# Designing a minibinder for a Prevotella UPF0102 protein

The surface this binder covers combines exposed strands, a short stretch of helix and the loop at the end of the target chain, with hydrophobic side chains lying among acidic ones. It belongs to UPF0102 protein SAMN04487852_10383 from an unclassified Prevotella.

Target sequence: MAEHNDLGKWGEDLAADYLQRKGYVILERDWRSGHRDLDIIALDGDTIVFVEVKTRSNKLFTDPVDAVGYQKIRNLQQAANHYVKYRRINRDIRFDIVCVTGTSDSEADIEHIEGAF

The 66-residue binder meets it with an N-terminal loop and two helices.

Starting binder sequence: MRFLRLMYAPELAGTGAEDDPATIEEAQRIQDQALEDLKSGMSLRAAIAAKKERMRELRDEYLRRQ

Predicted structure:
Amino acid sequence: MAEHNDLGKWGEDLAADYLQRKGYVILERDWRSGHRDLDIIALDGDTIVFVEVKTRSNKLFTDPVDAVGYQKIRNLQQAANHYVKYRRINRDIRFDIVCVTGTSDSEADIEHIEGAF
Amino acid sequence: MRFLRLMYAPELAGTGAEDDPATIEEAQRIQDQALEDLKSGMSLRAAIAAKKERMRELRDEYLRRQ
């Protein structure tokens, strides 16, 4: 197994921990159906929240939020619709972004953008 | 989405605006504009910021009318 995904895995773990500490309930991680990928699916009260996690090792690097383009957002919306149909969800939904900056050897900074799109 | 309230405008939640058809129609236009801005090449962070500012203005306008 290649080690090149360690930062992304670490960032996703931190995002999930962060969300749990805020009182969210984690429902799914790395949910996949065909070509559809959703990083974290959680409950914030009665709302289903689809969370895209972006990770960078240093704030001097390009803002990873801006690496998310229009097509990615459309793909995320389509994946969420599939999940809603698959699980027969009858709740409000929301899309969030969590940006994690740092490494496993350093202090991490977390930015949570609620209702991003 | 099949239904539900896609909570693309959390700024309006809990204010009563979410039950006002005219306000929701304008919120949809703001959301559509944000997606068009992204499609036209605006950065996601800029599009999010612009959308959220417009949603807050819409909320404030609604509240002034109450």

All structures and outcomes here come from computation, and no affinity has been measured. Each step changes the binder and is compared with the current lead, the best design up to that point.

1. What does p.Arg45Tyr do in the binder's second helix? The variant ranks lower. Arg45 forms salt bridges with target Asp63 and Glu111, whereas tyrosine hydrogen-bonds to Glu111 and rests against Ile113. A neutral ring is probably a poor substitute for a positive charge between two acids, though the binder's N-terminal loop also loses contacts.

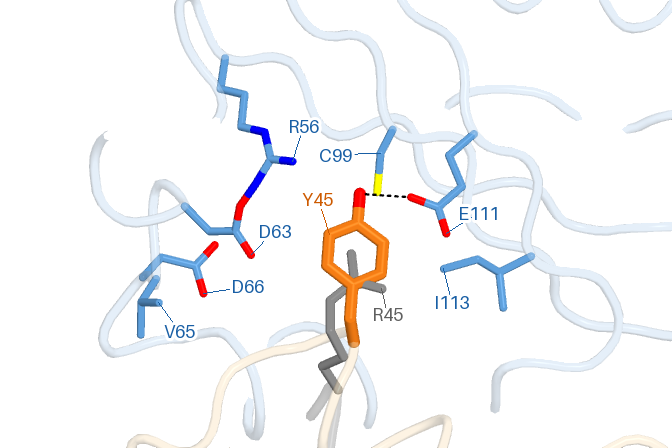
The p.Arg45Tyr change near target Asp63, Glu111 and Ile113, with the old side chain gray, the new one orange and target residues blue. Throughout, dashed lines are the polar contacts of just the one model drawn; a bond that most other predictions lack is treated as absent in the text.

2. How does p.Ala9Arg fare in the N-terminal loop? Predicted affinity is higher, and this becomes the current lead. Neither side chain makes steady contact with the target, but the pose shifts: binder Tyr8 gains a backbone hydrogen bond to target Ile93 as Arg5 loses one, and binder Met7 reaches target Phe95. The benefit seems indirect, perhaps from a better-seated loop.

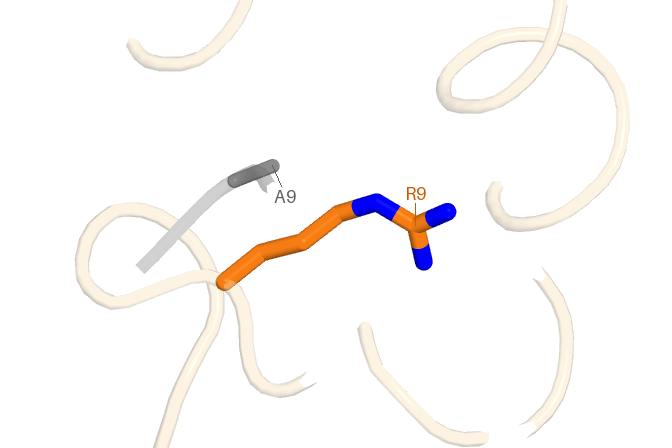
The p.Ala9Arg change, with no target residue near enough to be drawn.

3. What happens with p.Met7Trp in the same loop? The calculation disfavors it. Methionine lies against target Phe95, and tryptophan extends that contact to Gln77, Ile93 and Phe117. However, binder Lys52 loses a hydrogen bond to the backbone of target Gly115, so the bulky ring may be accommodated at a cost elsewhere.

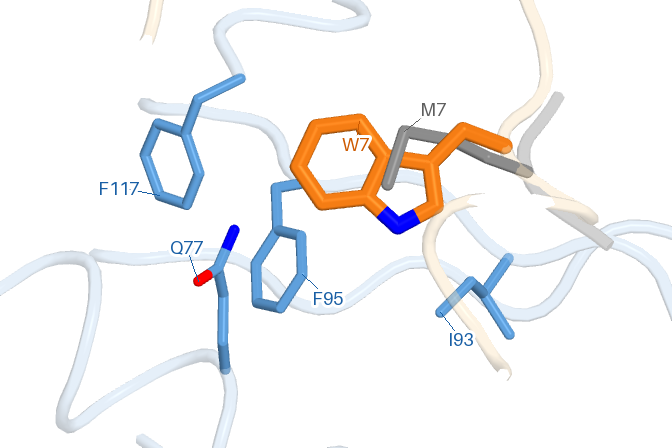
The p.Met7Trp change among target Gln77, Ile93, Phe95 and Phe117.

4. And if p.Lys39Asp, in the first helix, accompanies p.Arg45Tyr? Predicted affinity is far lower, and the binder can no longer be placed reliably. In the current lead, Lys39 leans on target Tyr70 and Arg45 pairs with Asp63 and Glu111. Losing two positive charges and adding an acid plausibly suits this surface badly, but the aspartate's share is unknown.

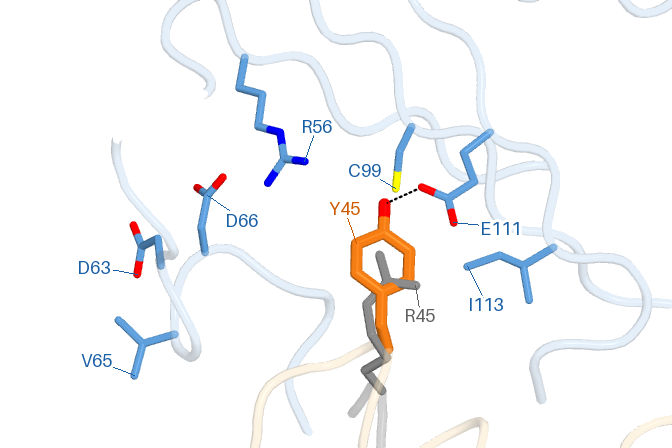
The p.Arg45Tyr change near target Asp63, Val65 and Glu111.

5. What follows from p.Ala34Gln in the first helix? It is expected to enhance affinity and is carried forward. Alanine has no steady contact, while glutamine hydrogen-bonds to the backbone of target Ala116 and lies against Phe117. Its length and amide group appear to suit the target's chain end, even though binder Lys51 and Lys52 each lose a hydrogen bond there.

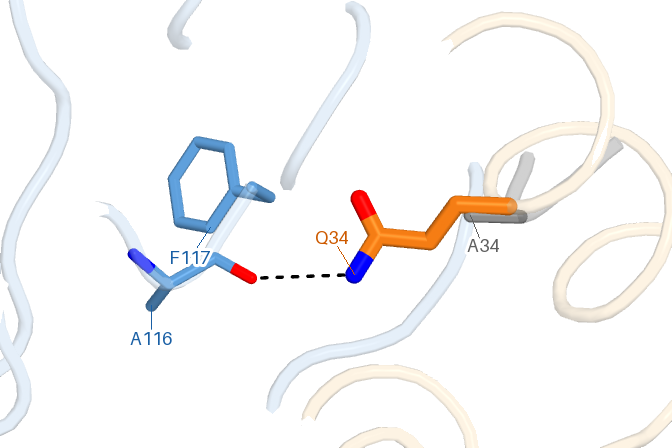
The p.Ala34Gln change beside target Ala116 and Phe117.

6. How do the first-helix neighbors p.Leu38Arg and p.Lys39Met behave together? They give a much poorer predicted binder, with no dependable binding position. Both original residues rest on target Tyr70. Putting a charge in place of leucine may spoil that hydrophobic contact, but neither change is tested alone.

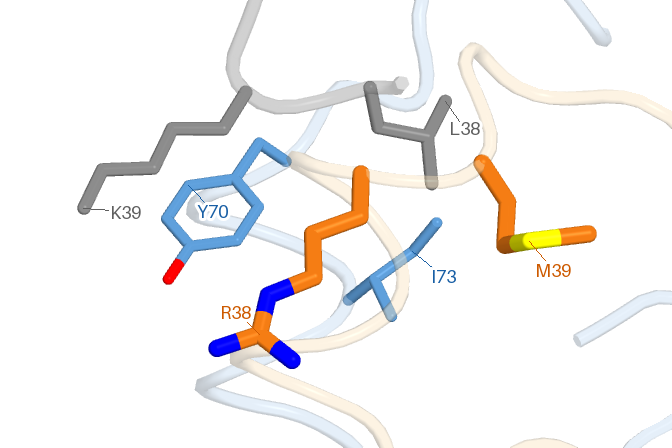
The p.Leu38Arg and p.Lys39Met variant laid onto the earlier design's pose, near target Tyr70 and Ile73.

7. What about p.Gln31Lys in the first helix with p.Leu44Val in the second? The pair ranks lower. Gln31 only grazes target Phe117, and lysine makes no steady contact. Leu44 spans target Val65, Val68 and Ile73, whereas the shorter valine misses Ile73, and the backbone hydrogen bonds from binder positions 44 and 45 to target Asp66 disappear. Those losses point to valine without isolating it.

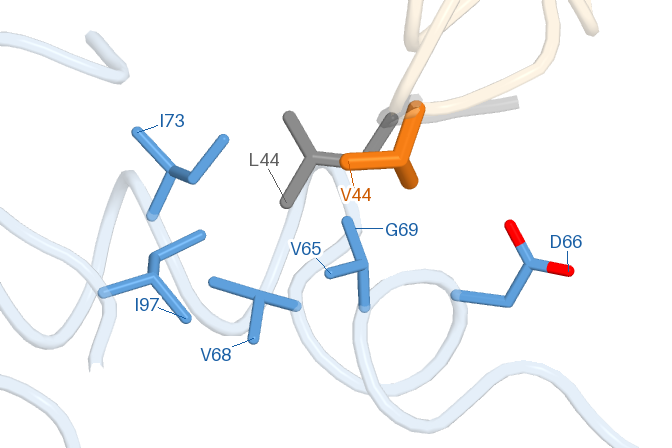
The p.Leu44Val change near target Val65, Asp66, Val68 and Ile73.

8. Where do p.Leu4Lys in the loop and p.Lys51Met in the second helix take the design? The calculation favors them, and both join the current lead. Position 4 has no steady target contact before or after. Methionine gives up Lys51's hydrogen bond to the backbone of target Gly115 and only brushes Gly115 and Ala116. The contacts do not explain the gain, and neither change can take sole credit.

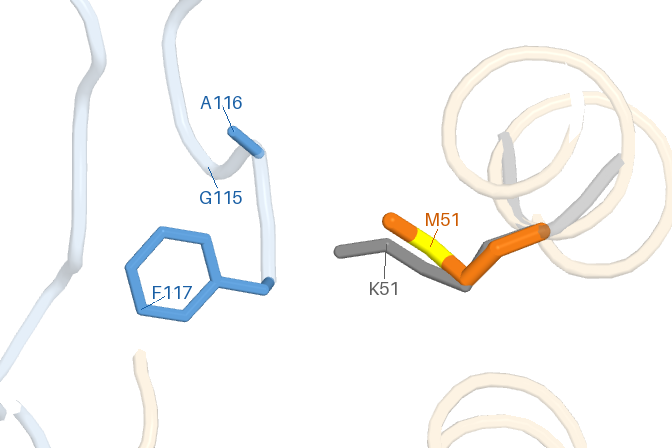
The p.Lys51Met change near target Gly115, Ala116 and Phe117.

9. What comes of p.Leu38Phe and p.Ile48His, one in each helix? This variant ranks far lower. Phenylalanine adds target Gly69 and Ile73 to leucine's contact with Tyr70. Histidine keeps isoleucine's partners, target Ile113 and Ala116, and hydrogen-bonds to the backbone of Glu114 and Gly115. Meanwhile binder Pro10 loses target Arg94, Glu114 and Gly115, suggesting that the new rings make local contacts at the loop's expense.

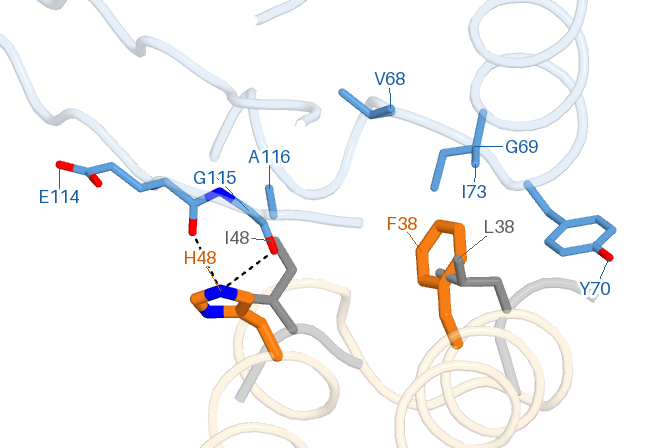
The p.Leu38Phe and p.Ile48His changes with target Tyr70, Ile73, Glu114, Gly115 and Ala116.

10. What is the effect of p.Ser43Arg, in the loop between the helices? Predicted affinity is essentially unchanged, so the current lead stays. Serine skims target Asp66, while arginine lies against it without forming a salt bridge. Simply placing a positive charge near an acid seems to add little here.

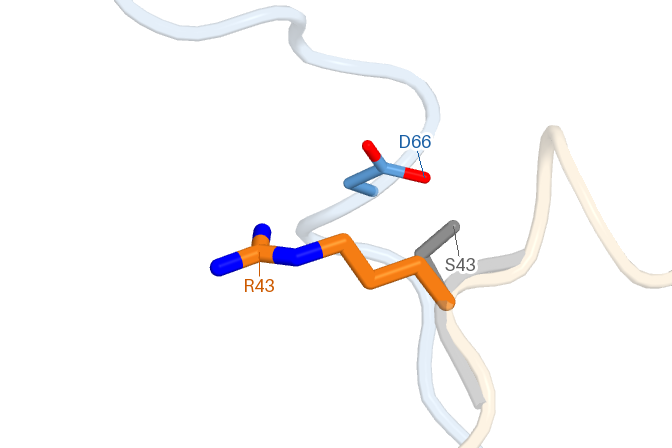
The p.Ser43Arg change beside target Asp66.

11. Suppose that position takes p.Ser43Glu, alongside p.Arg45His? The pair is expected to reduce affinity. Glutamate loses the light touch on target Asp66, and histidine forfeits arginine's salt bridges to Asp63 and Glu111. Binder Leu44 also loses target Val65, Ile73 and its hydrogen bond to Asp66. This fits a need for arginine at 45, although repulsion from the new glutamate could contribute.

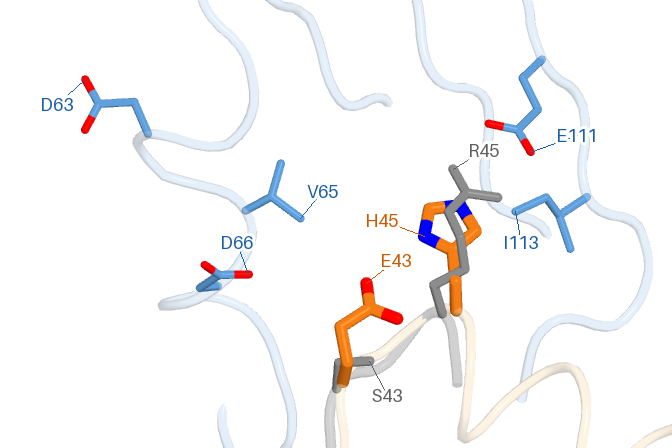
The p.Ser43Glu and p.Arg45His changes near target Asp63, Asp66 and Glu111.

12. How does the loop change p.Tyr8Arg combine with p.Leu38Ala? The variant ranks about level and is not kept. Arginine retains the backbone hydrogen bond to target Ile93, loses tyrosine's contact with Arg94, and adds a hydrogen bond to Thr47 and a salt bridge to Asp92. Alanine still touches target Tyr70. Both changes may be neutral, or one may offset the other.

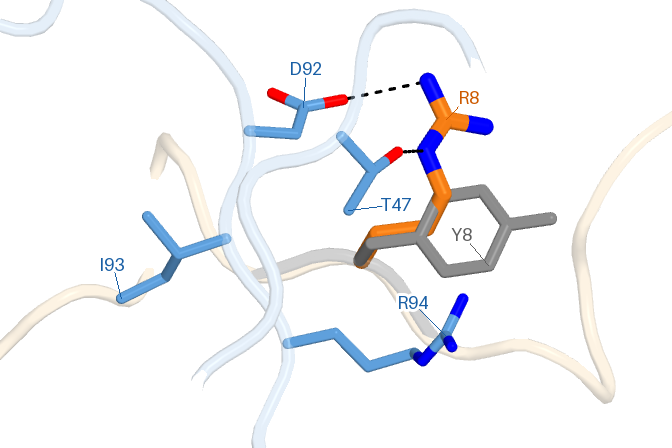
The p.Tyr8Arg change with target Thr47, Asp92, Ile93 and Arg94.

13. What of p.Met7Glu in the loop with p.Ile48Val in the second helix? Together they make a poorer predicted binder. Methionine sits against target Ile93 and Phe95, which glutamate scarcely reaches. Valine keeps target Ala116 but loses Ile113. Each change thins a hydrophobic contact, so either or both could be responsible.

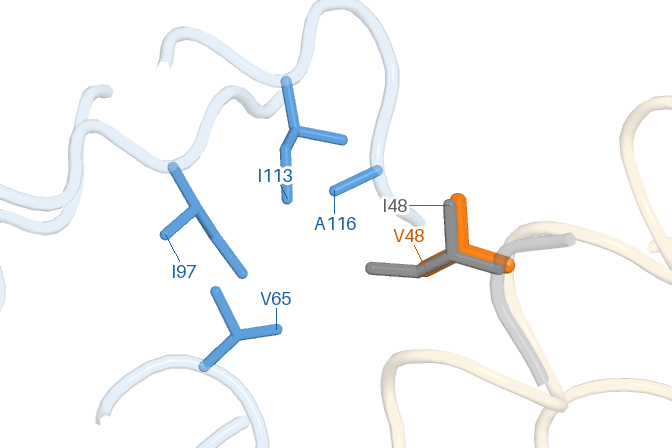
The p.Ile48Val change near target Val65, Ile97, Ile113 and Ala116.

14. What does the second helix make of p.Lys52His? Predicted affinity is lower. Lysine hydrogen-bonds to the backbone of target Glu114, while histidine bonds to that of Gly115, and binder Pro10 loses contact with both residues. Lysine's reach and positive charge probably suit this spot better than a short, mostly neutral ring.

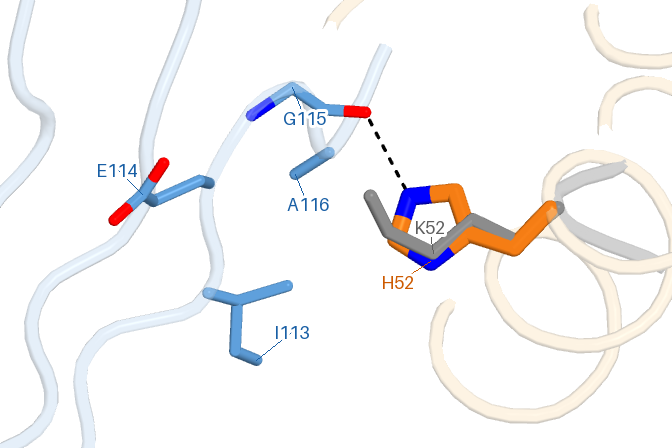
The p.Lys52His change beside target Glu114 and Gly115.

15. Does p.Gln31Val in the first helix matter? The calculation is largely indifferent, and the current lead stands. Glutamine's faint contact with target Phe117 vanishes, and valine makes no steady one. Position 31 appears peripheral, which strengthens the suspicion that Val44 causes the drop in step 7.

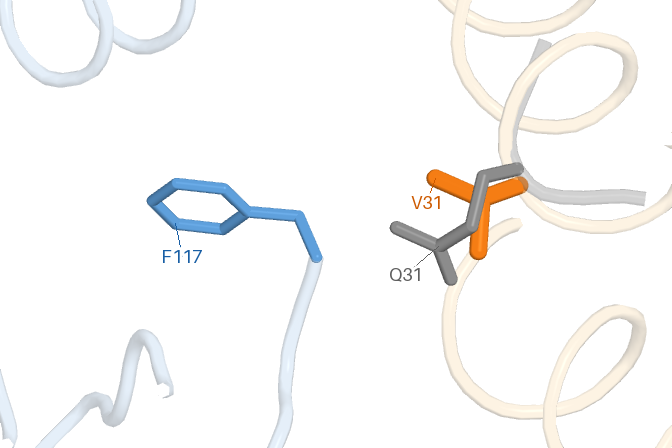
The p.Gln31Val change near target Phe117.

16. How does the N-terminal loop take p.Leu6Phe? It ranks about the same and is not adopted. Leucine and phenylalanine make the same backbone hydrogen bond to target Ile93. Because that contact uses the main chain, the side chain presumably matters little.

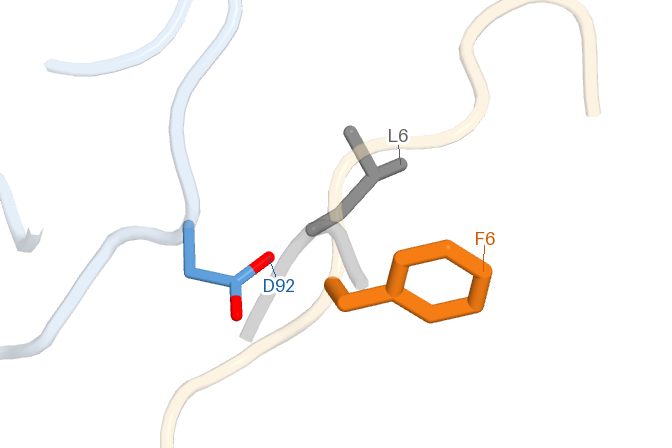
The p.Leu6Phe change near target Asp92.

17. What happens in the second helix with p.Lys52Glu? It is strongly disfavored by the calculation. The hydrogen bond to the backbone of target Glu114 is gone, glutamate finds no steady partner, and binder Pro10 loses target Arg94 and Gly115. A carboxylate cannot donate that bond and may be repelled by Glu114, which would explain a larger penalty than histidine's.

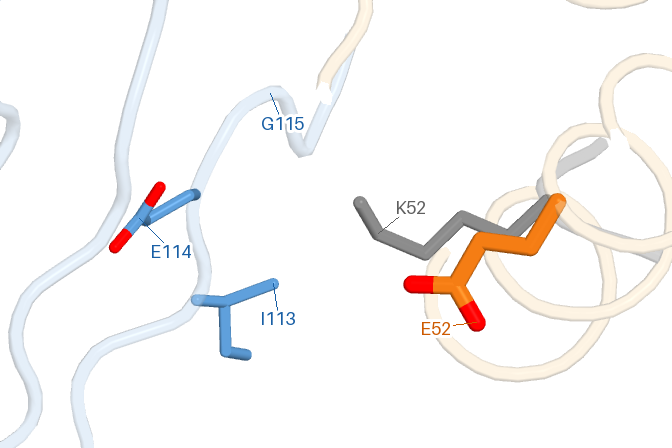
The p.Lys52Glu change near target Ile113, Glu114 and Gly115.

18. And p.Ile48Leu, in the same helix? The design ranks lower. Both isomers touch target Ile113 and Ala116, so the contacts offer no clear explanation. Isoleucine's particular branching may simply fit this hydrophobic patch better.

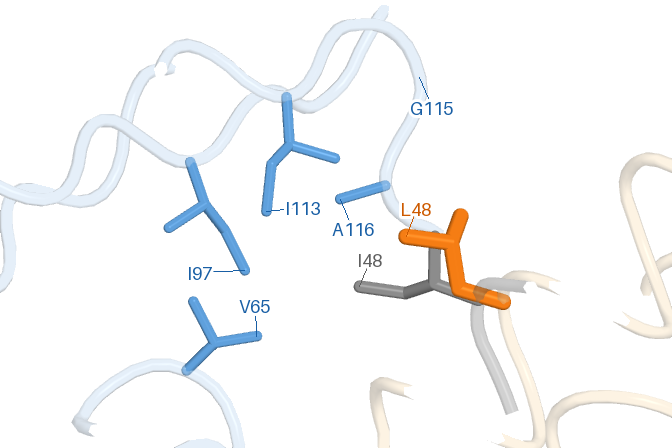
The p.Ile48Leu change near target Val65, Ile97, Ile113 and Ala116.

The best design overall is the one from step 8, carrying p.Leu4Lys, p.Ala9Arg, p.Ala34Gln and p.Lys51Met. It ranks far higher than the starting binder, and its interface is predicted with confidence.

Final binder sequence: MRFKRLMYRPELAGTGAEDDPATIEEAQRIQDQQLEDLKSGMSLRAAIAAMKERMRELRDEYLRRQ

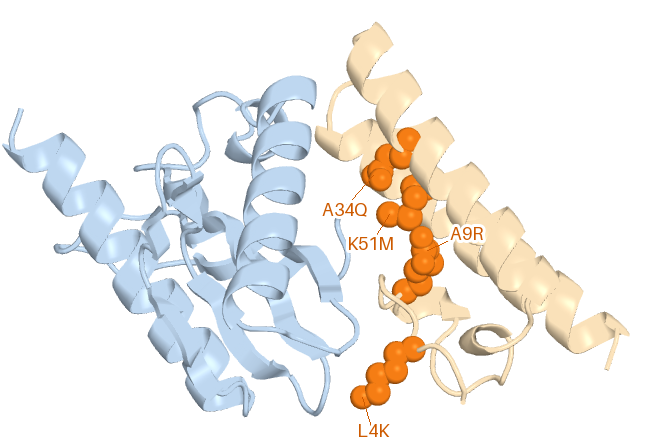
The whole final complex, with the target pale blue, the binder pale orange and side chains that differ from the start as orange spheres.

What, then, does this target want from a binder? The predictions favor a loop whose backbone at positions 6 and 8 hydrogen-bonds to target Ile93, with a flexible hydrophobic Met7 against Ile93 and Phe95 and Pro10 seated by Arg94, Glu114 and Gly115. Arg9, and Lys4 with Met51, are favored without a clear direct contact to explain why.

In the binder's first helix, they favor the amide of Gln34 at target Ala116 and Phe117, with Leu38 and Lys39 beside Tyr70. In the second, they favor hydrophobic Leu44 across target Val65, Val68 and Ile73, and Ile48 against Ile113 and Ala116. Long, positive side chains complete the interface: Arg45 between target Asp63 and Glu111, and Lys52 at the backbone of Glu114.

Binder positions 6, 31 and 43 allow some latitude. The predictions argue against replacing Arg45 or Lys52, above all with an acid at 52, against tryptophan at 7, and against even a close substitute for Ile48. They also discourage new contacts that come at the cost of established ones.